Client: What is the target, and where does the binder sit?

Consultant: It is a PCI domain-containing protein from a Candidatus Lokiarchaeota archaeon, possibly just one domain of it. The site is mostly helical and mixes aromatic, aliphatic, polar and charged side chains. Every structure and binding effect here is computed rather than measured.

Client: The target sequence is: MNIEEFIKQLNKAQDLMSQEKYKEAIVLLEELKEIDKETNLNYNLTHRLYQLSSNCQSLYNQKIILMHINEISKNSTSLTLQKLNQILKDEFKINLEEKILVREIELLILRGLLSCRIEDNKILF

The starting design, an 86-residue minibinder, is: SGELIKEIKEDYEEAKKQAAEAKTRREKIKVLLKAVLKWINIEAFFEGAHNKTKGKKLKKMKKEFKDLATAFIEKLLALARKVLAQ

Folding the sequences together gives this model.
């Protein structure tokens, strides 16, 4: 794969992310990581690749978190961070340190997608 | 490298400027979060770059840049929280 085609694939991954097709974008970005590993592309392309991949994973995590919080909040006043993290691990293979989970939730709140707060390892609705 | 350090400093100052010029709280938060999201996962980049080369110089540069990026990200998040609280 040449540099022009690699840039085209990065643009495609970014377009998939803008459409919230995060799992499809992750697959493409992981393929591009293997190509980058073998062909030793330039530093700026490697930087963009890993930055997009990391952002895409974060956005996917946030989408999954938001779905579960919205479901649980219908019948509960709170949810522990440990319980949420276990659900993410068991059902979605998402392994997060608690500090990263808190960051994803804070980003959702700042984005205006979630109206809760975190106190003492609990999410309060 | 020194280029990454310059880039994140420029992004931080530009995000502050754009947030100050924005007309609404929502626009201010959008600008600040765009900058946060660009840099929040820099550790993943350095882990990928490390696979290409090994060396104490790259490891030292990764730590220095990570500490700087974390500080700028924390400042941007603090600004966003302050705007949200208004």
């Amino acid at each position: 794969m040449n540099i022009e085609e690699f840039i085209k694939q990065l643009n495609k991954a970014q377009d998939l992310m803008s459409q919230e097709k995060y799992k499809e974008a992750i697959v493409l970005l992981e393929e591009l990581k293997e190509i980058d590993k073998e062909t030793n592309l330039n530093y700026n392309l490697t930087h963009r690749l890993y930055q997009l991949s990391s952002n895409c994973q974060s956005l996917y995590n946030q989408k999954i978190i938001l779905m579960h919080i919205n479901e649980i909040s219908k019948n509960s006043t709170s949810l522990t961070l440990q319980k949420l993290n276990q659900i993410l691990k068991d059902e979605f293979k998402i392994n997060l340190e608690e500090k990263i989970l808190v960051r994803e939730i804070e980003l959702l709140i700042l984005r205006g997608l979630l109206s809760c707060r975190i106190e003492d390892n609990k999410i309060l609705f | 490298s020194g280029e990454l350090i310059k880039e994140i400093k420029e992004d931080y100052e530009e995000a502050k400027k754009q947030a100050a010029e924005a007309k609404t709280r929502r626009e201010k938060i959008k600008v600040l979060l765009k900058a946060v999201l660009k840099w929040i996962n820099i550790e993943a980049f350095f882990e990928g770059a490390h696979n290409k080369t090994k060396g104490k110089k790259l490891k030292k540069m990764k730590k220095e840049f990570k500490d700087l990026a974390t500080a700028f990200i924390e400042k941007l998040l603090a600004l966003a929280r302050k705007v949200l609280a208004q």

Is complex formation favoured or disfavoured by K38S with L84I?

Consultant: Disfavoured, in the prediction. Binder Lys38, on helix 2, starts with a backbone hydrogen bond to target Gln51, while Leu84, on helix 3, grazes target Ile109 and Leu110. The variant has no reliable pose. Serine and isoleucine both suit helices less well, but neither swap can be singled out.

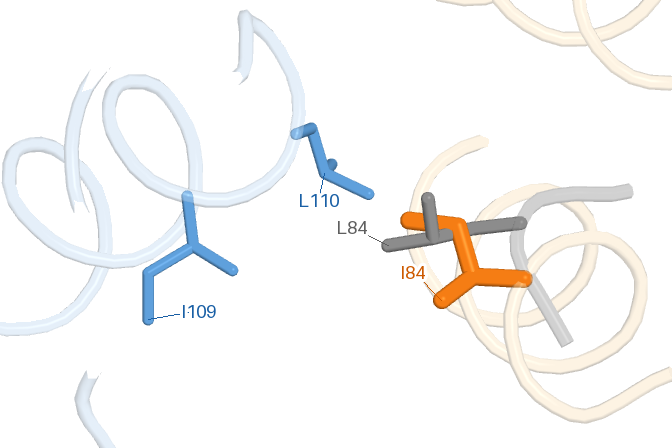
L84I beside target Ile109 and Leu110, with the old side chain gray, the new one orange and target residues blue. Only one of the repeated predictions is pictured each time, with dashes for its possible hydrogen bonds; the text counts only contacts that most of the models share.

Client: What happens to binding if we go with L32F and F45K?

Consultant: Predicted binding gets weaker. Both sit on helix 2, where Leu32 has no lasting target contact and Phe45 rests against target Tyr43, Thr46, His47 and Tyr50. No dependable pose emerges. A charge may suit that largely aromatic patch poorly, or the bulkier Phe32 may disturb the binder.

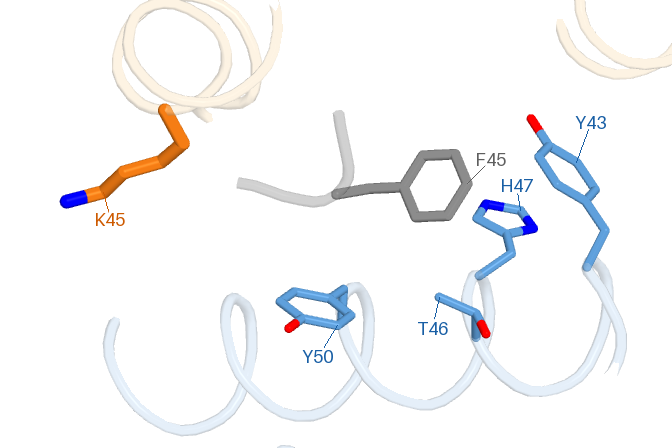
F45K laid onto the earlier pose, with target Tyr43, Thr46, His47 and Tyr50.

Client: Would L37I with F45Y be preferred over the current lead?

Consultant: No, neither is predicted to bind better. At binder position 37, a backbone hydrogen bond to target Asn55 gives way to packing. Tyr45 keeps target His47 and both touches and hydrogen-bonds to Gln51, but leaves Tyr43, Thr46 and Tyr50. The gains and losses may cancel.

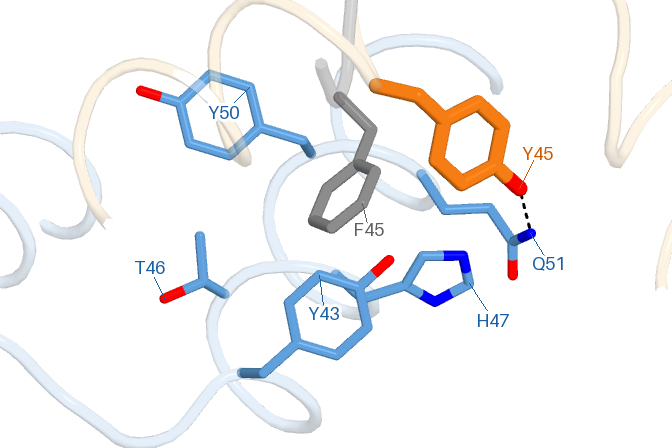
F45Y among target Tyr43, Thr46, His47, Tyr50 and Gln51.

Client: Does R26K make the association less stable?

Consultant: No, computed stability is about the same. The swap keeps a positive charge on helix 2, and neither side chain has a persistent contact with the target.

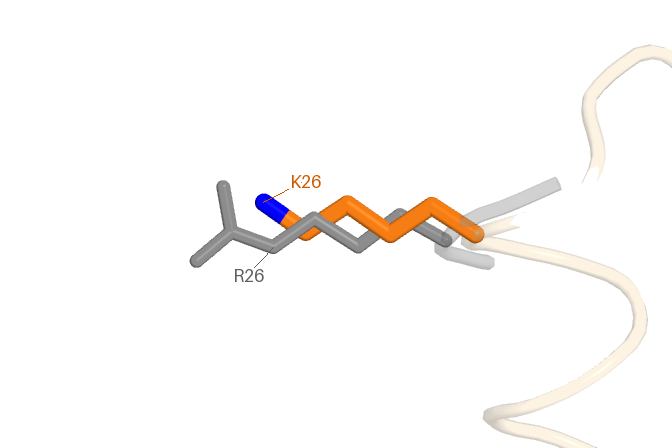
R26K, with no target residue near enough to draw.

Client: Is the effect of L4A on affinity positive, negative or null?

Consultant: Null, as modelled. Leu4, on binder helix 1, only brushes target Tyr43 and His47, and alanine still brushes Tyr43. Binder Lys38, Ile40 and Asn41 pick up contacts with target Gln51, Arg103 and Ser54, respectively, without a net benefit.

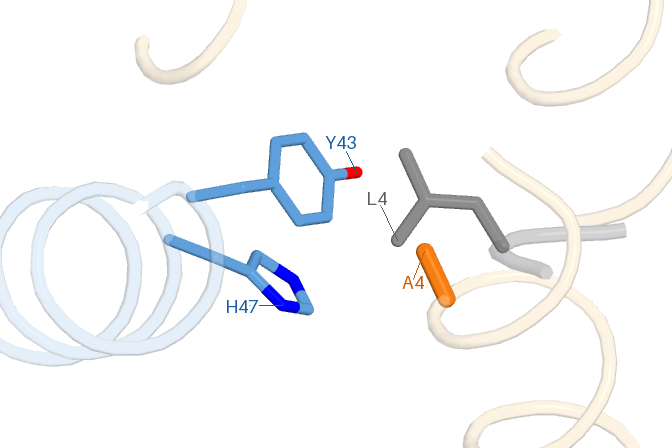
L4A near target Tyr43 and His47.

Client: Do L4V and L84F together impair binding?

Consultant: No, predicted binding is left intact. Binder Val4 settles against target His47, and the larger Phe84 reaches target Ile109 and Leu110 properly. However, binder Phe45 loses target Tyr43 and Thr46, and binder Ala80 loses Leu110, so packing seems merely redistributed.

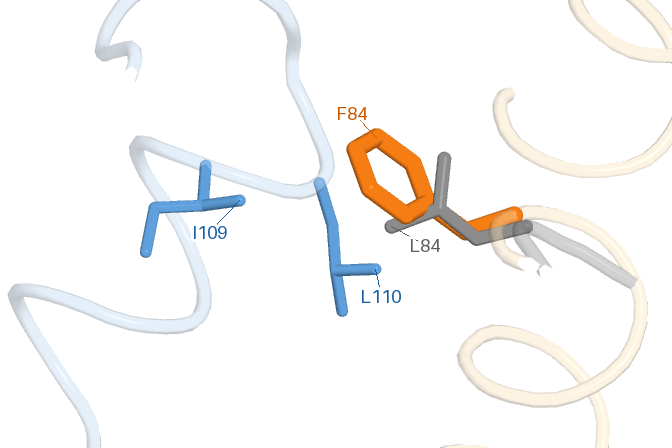
L84F beside target Ile109 and Leu110.

Client: Is complex formation favoured or disfavoured by L4F?

Consultant: Neither, according to the prediction. The ring lies against target Tyr43 and His47, which leucine hardly reaches. With alanine, valine and phenylalanine all tolerated, binder position 4 appears to matter little. The starting design remains the current lead.

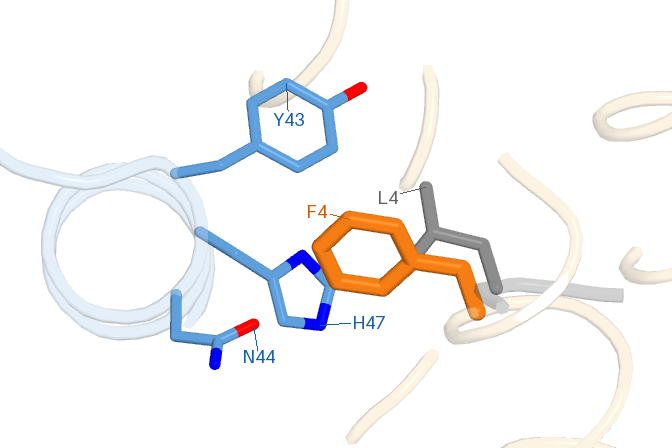
L4F with target Tyr43, Asn44 and His47.

Client: What happens with N41L and G48V?

Consultant: Binding is expected to weaken. On helix 2, Asn41 touches and hydrogen-bonds to target Ser54, and Gly48 skims target Tyr50. The variant cannot be placed with confidence. Leucine's side chain cannot hydrogen-bond and valine may crowd the tyrosine, so either could be responsible.

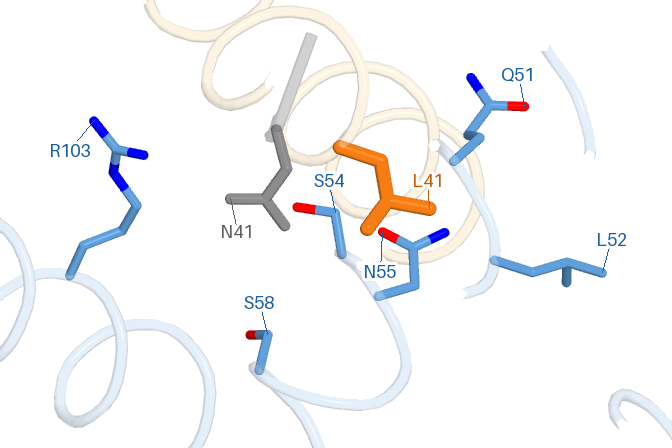
N41L laid onto the earlier pose, with target Gln51, Ser54, Asn55 and their neighbours.

Client: Would A49L be preferred over the current lead?

Consultant: Yes, it is predicted to bind better and becomes the current lead. Neither side chain at this helix 2 position holds a steady target contact, but the pose shifts. Binder Glu47 and Asn51 now lie against target Tyr50, Asn51 with a hydrogen bond, while binder Phe45 loses target Thr46. The benefit seems indirect, perhaps from reseating the helix.

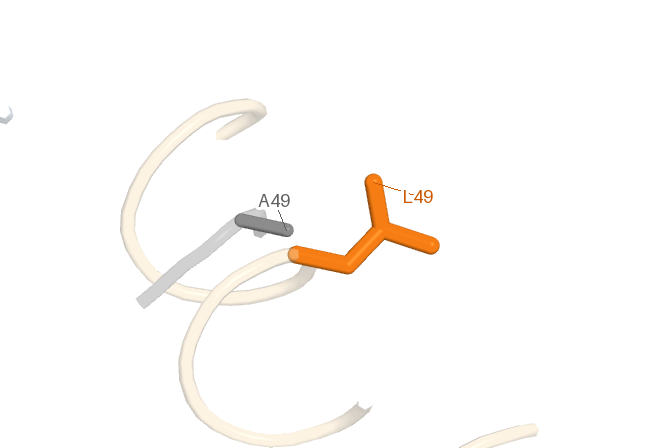
A49L, with no target residue near enough to draw.

Client: Does E43G on that design make the association less stable?

Consultant: Yes, the modelled association becomes less stable. Binder Glu43, on helix 2, forms a salt bridge with target Arg103, whereas glycine has no lasting contact. The pose moves, and despite some new contacts elsewhere, binder Glu47 and Asn51 lose packing and hydrogen bonding to target Tyr50. Losing the charge pair and loosening the helix probably both hurt.

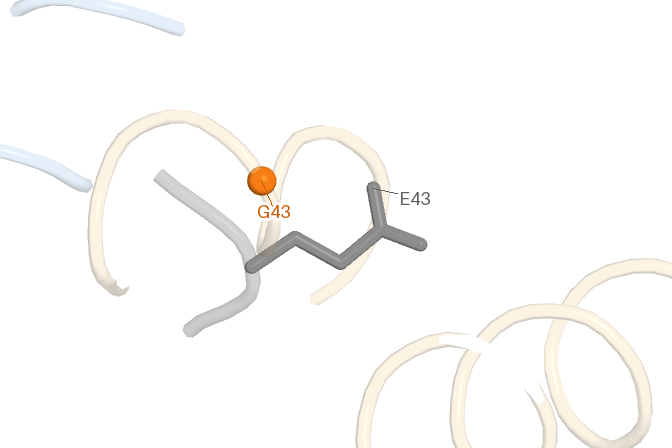
E43G with the old binder laid onto the new pose and no target residue near enough to draw.

Client: Is the effect of A80V with R81Q positive, negative or null?

Consultant: Strongly negative for predicted affinity. On helix 3, Ala80 nestles against target Leu110, and Arg81 touches target Glu106 and forms a salt bridge with it. The variant has no trustworthy pose. Neutral glutamine cannot keep the bridge, and branched valine may fit badly, but this step doesn't separate the two.

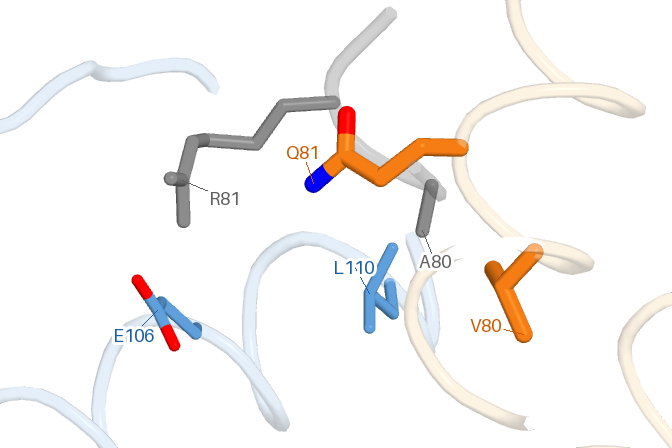
A80V and R81Q opposite target Glu106 and Leu110.

Client: Does K62F impair binding?

Consultant: No, it greatly improves predicted binding and gives a new current lead. This helix 3 position has no stable target contact before or after. Binder Leu33 gains packing on target Arg111, and binder Lys52 loses a hydrogen bond to the backbone of target Thr39. Those changes don't explain so large a gain; better packing within the binder is only a guess.

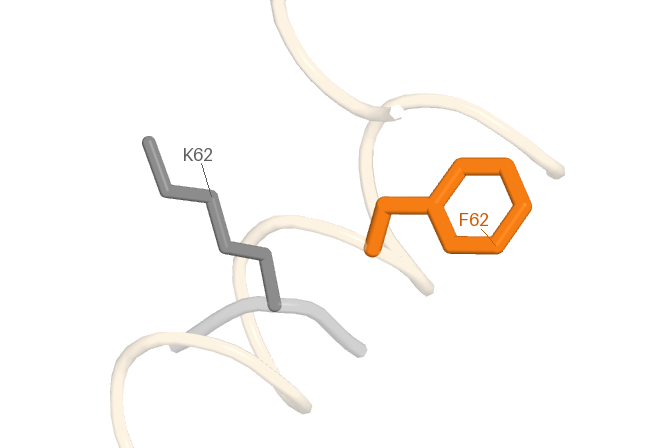
K62F, with no target residue near enough to draw.

Client: Is complex formation favoured or disfavoured by adding F45S and F65N?

Consultant: Favoured in the prediction, so both are carried forward. By now binder Phe45 packs only against target His47. Serine keeps that contact and hydrogen-bonds to target Gln51. Binder Asn41 gains a hydrogen bond to target Asn55, Ala44 moves from target Tyr50 to Gln51, and Leu49 reaches His47. A small polar residue may let helix 2 settle in. Position 65, on helix 3, has no steady target contact either way, but its swap could still contribute.

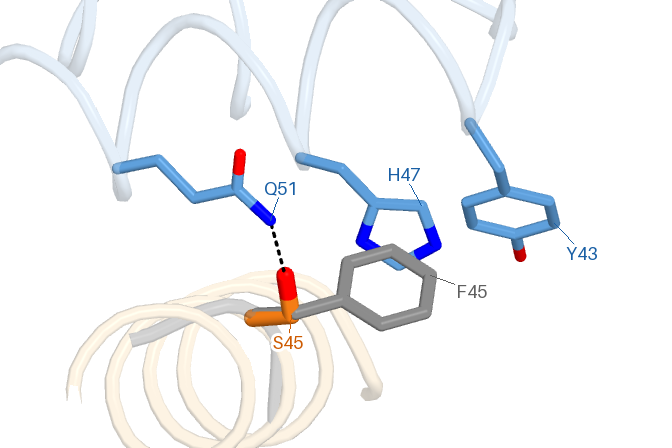
F45S with target Tyr43, His47 and Gln51.

Client: What happens if we go with N41D?

Consultant: Nothing really; predicted binding is roughly unchanged. Aspartate has much the same shape as asparagine, and it keeps the packing on target Gln51 and the hydrogen bond to target Asn55. The added charge brings no evident advantage.

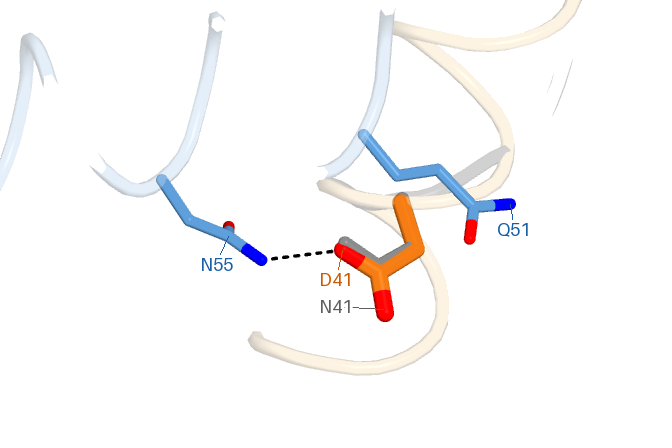
N41D with target Gln51 and Asn55.

Client: Would E47D with A80K be preferred over the current lead?

Consultant: No, the two designs are expected to bind about equally. The shorter Asp47 still meets target Tyr50. Lys80 keeps target Leu110 and adds packing and a salt bridge with Glu106, while binder Leu77 gains target Arg103. Binder Arg81 already pairs with Glu106 in the current lead, so another positive charge may be redundant.

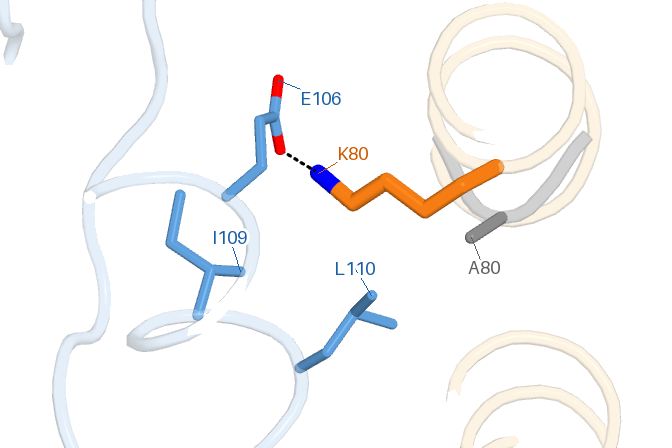
A80K near target Glu106, Ile109 and Leu110.

Client: Does L49M make the association less stable?

Consultant: No, modelled stability is about the same. In the current lead, binder Leu49 lies against target Tyr43 and His47, and methionine does likewise. Either medium-sized hydrophobic side chain seems to suit those rings.

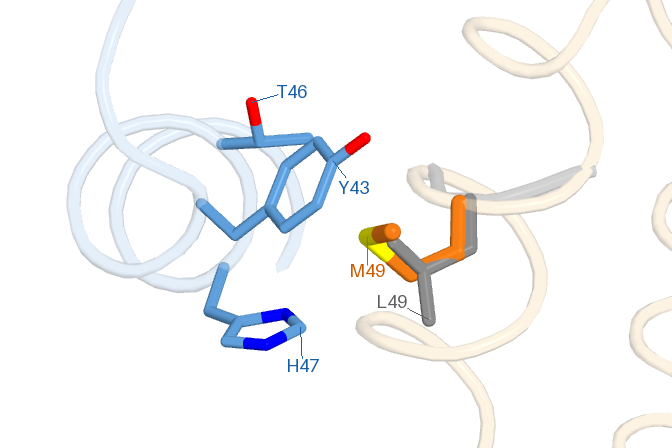
L49M with target Tyr43, Thr46 and His47.

Client: Is the effect of K52I positive, negative or null?

Consultant: Null for computed affinity. Binder Lys52, on helix 2, packs against target Asp36, Tyr43 and Thr46, with a salt bridge to Asp36 and a hydrogen bond to Thr46. Isoleucine keeps only the packing, while binder Asn41 and Ser45 gain hydrogen bonds to target Gln51 and His47. Either those compensate, or lysine's polar contacts add little.

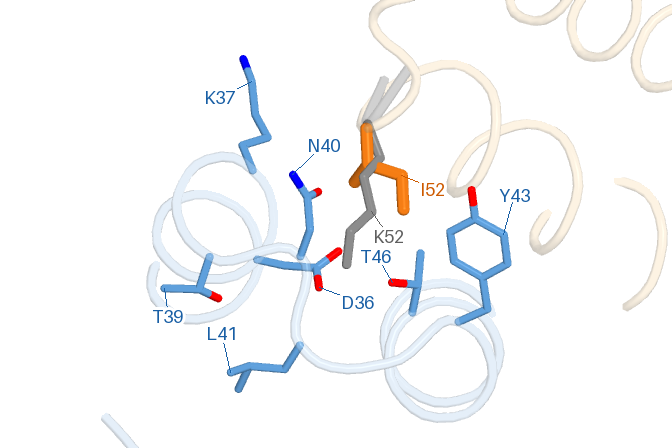
K52I with target Asp36, Tyr43, Thr46 and nearby residues.

Client: Which design is best overall?

Consultant: The one carrying A49L, K62F, F45S and F65N. It is predicted to bind far better than the start, with a confidently modelled interface. Its sequence is: SGELIKEIKEDYEEAKKQAAEAKTRREKIKVLLKAVLKWINIEASFEGLHNKTKGKKLKKMFKENKDLATAFIEKLLALARKVLAQ

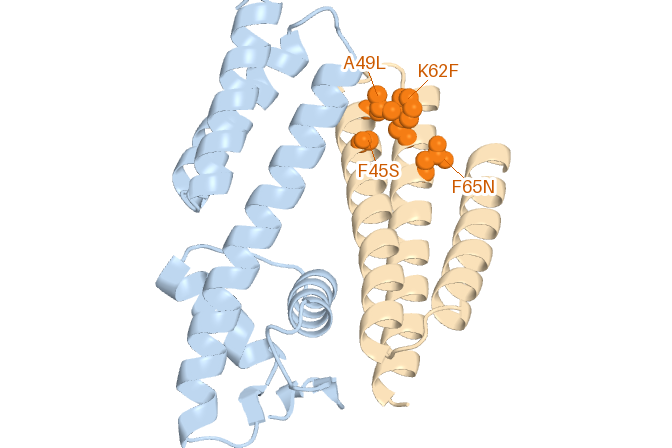
The final complex, with the target pale blue, the binder pale orange and side chains that differ from the start as orange spheres.

Client: So what does this target want from a binder?

Consultant: The predictions favour helices 2 and 3 presenting hydrophobic packing flanked by charge pairs. Binder Ile29, Leu33 and Ala80 cover target Leu110, and Ile40 meets target Arg103 and Leu107, though only position 80 among these is varied. They favour an acid at binder position 43 facing Arg103 and, less certainly, a base at 81 facing Glu106.

Further along helix 2, they favour asparagine or aspartate at 41 for target Asn55, serine at 45 for Gln51, and leucine or methionine at 49 for Tyr43 and His47. Binder Glu47 and Asn51 hold target Tyr50, while position 52 accepts lysine or isoleucine. Away from the interface, phenylalanine at 62 brings a large predicted gain, and asparagine at 65 is supported only alongside Ser45.

They argue against glycine at 43 and against the pairs K38S with L84I, L32F with F45K, N41L with G48V and especially A80V with R81Q. Extra contacts at binder positions 4, 80 or 84 bring no predicted gain in the variants tried.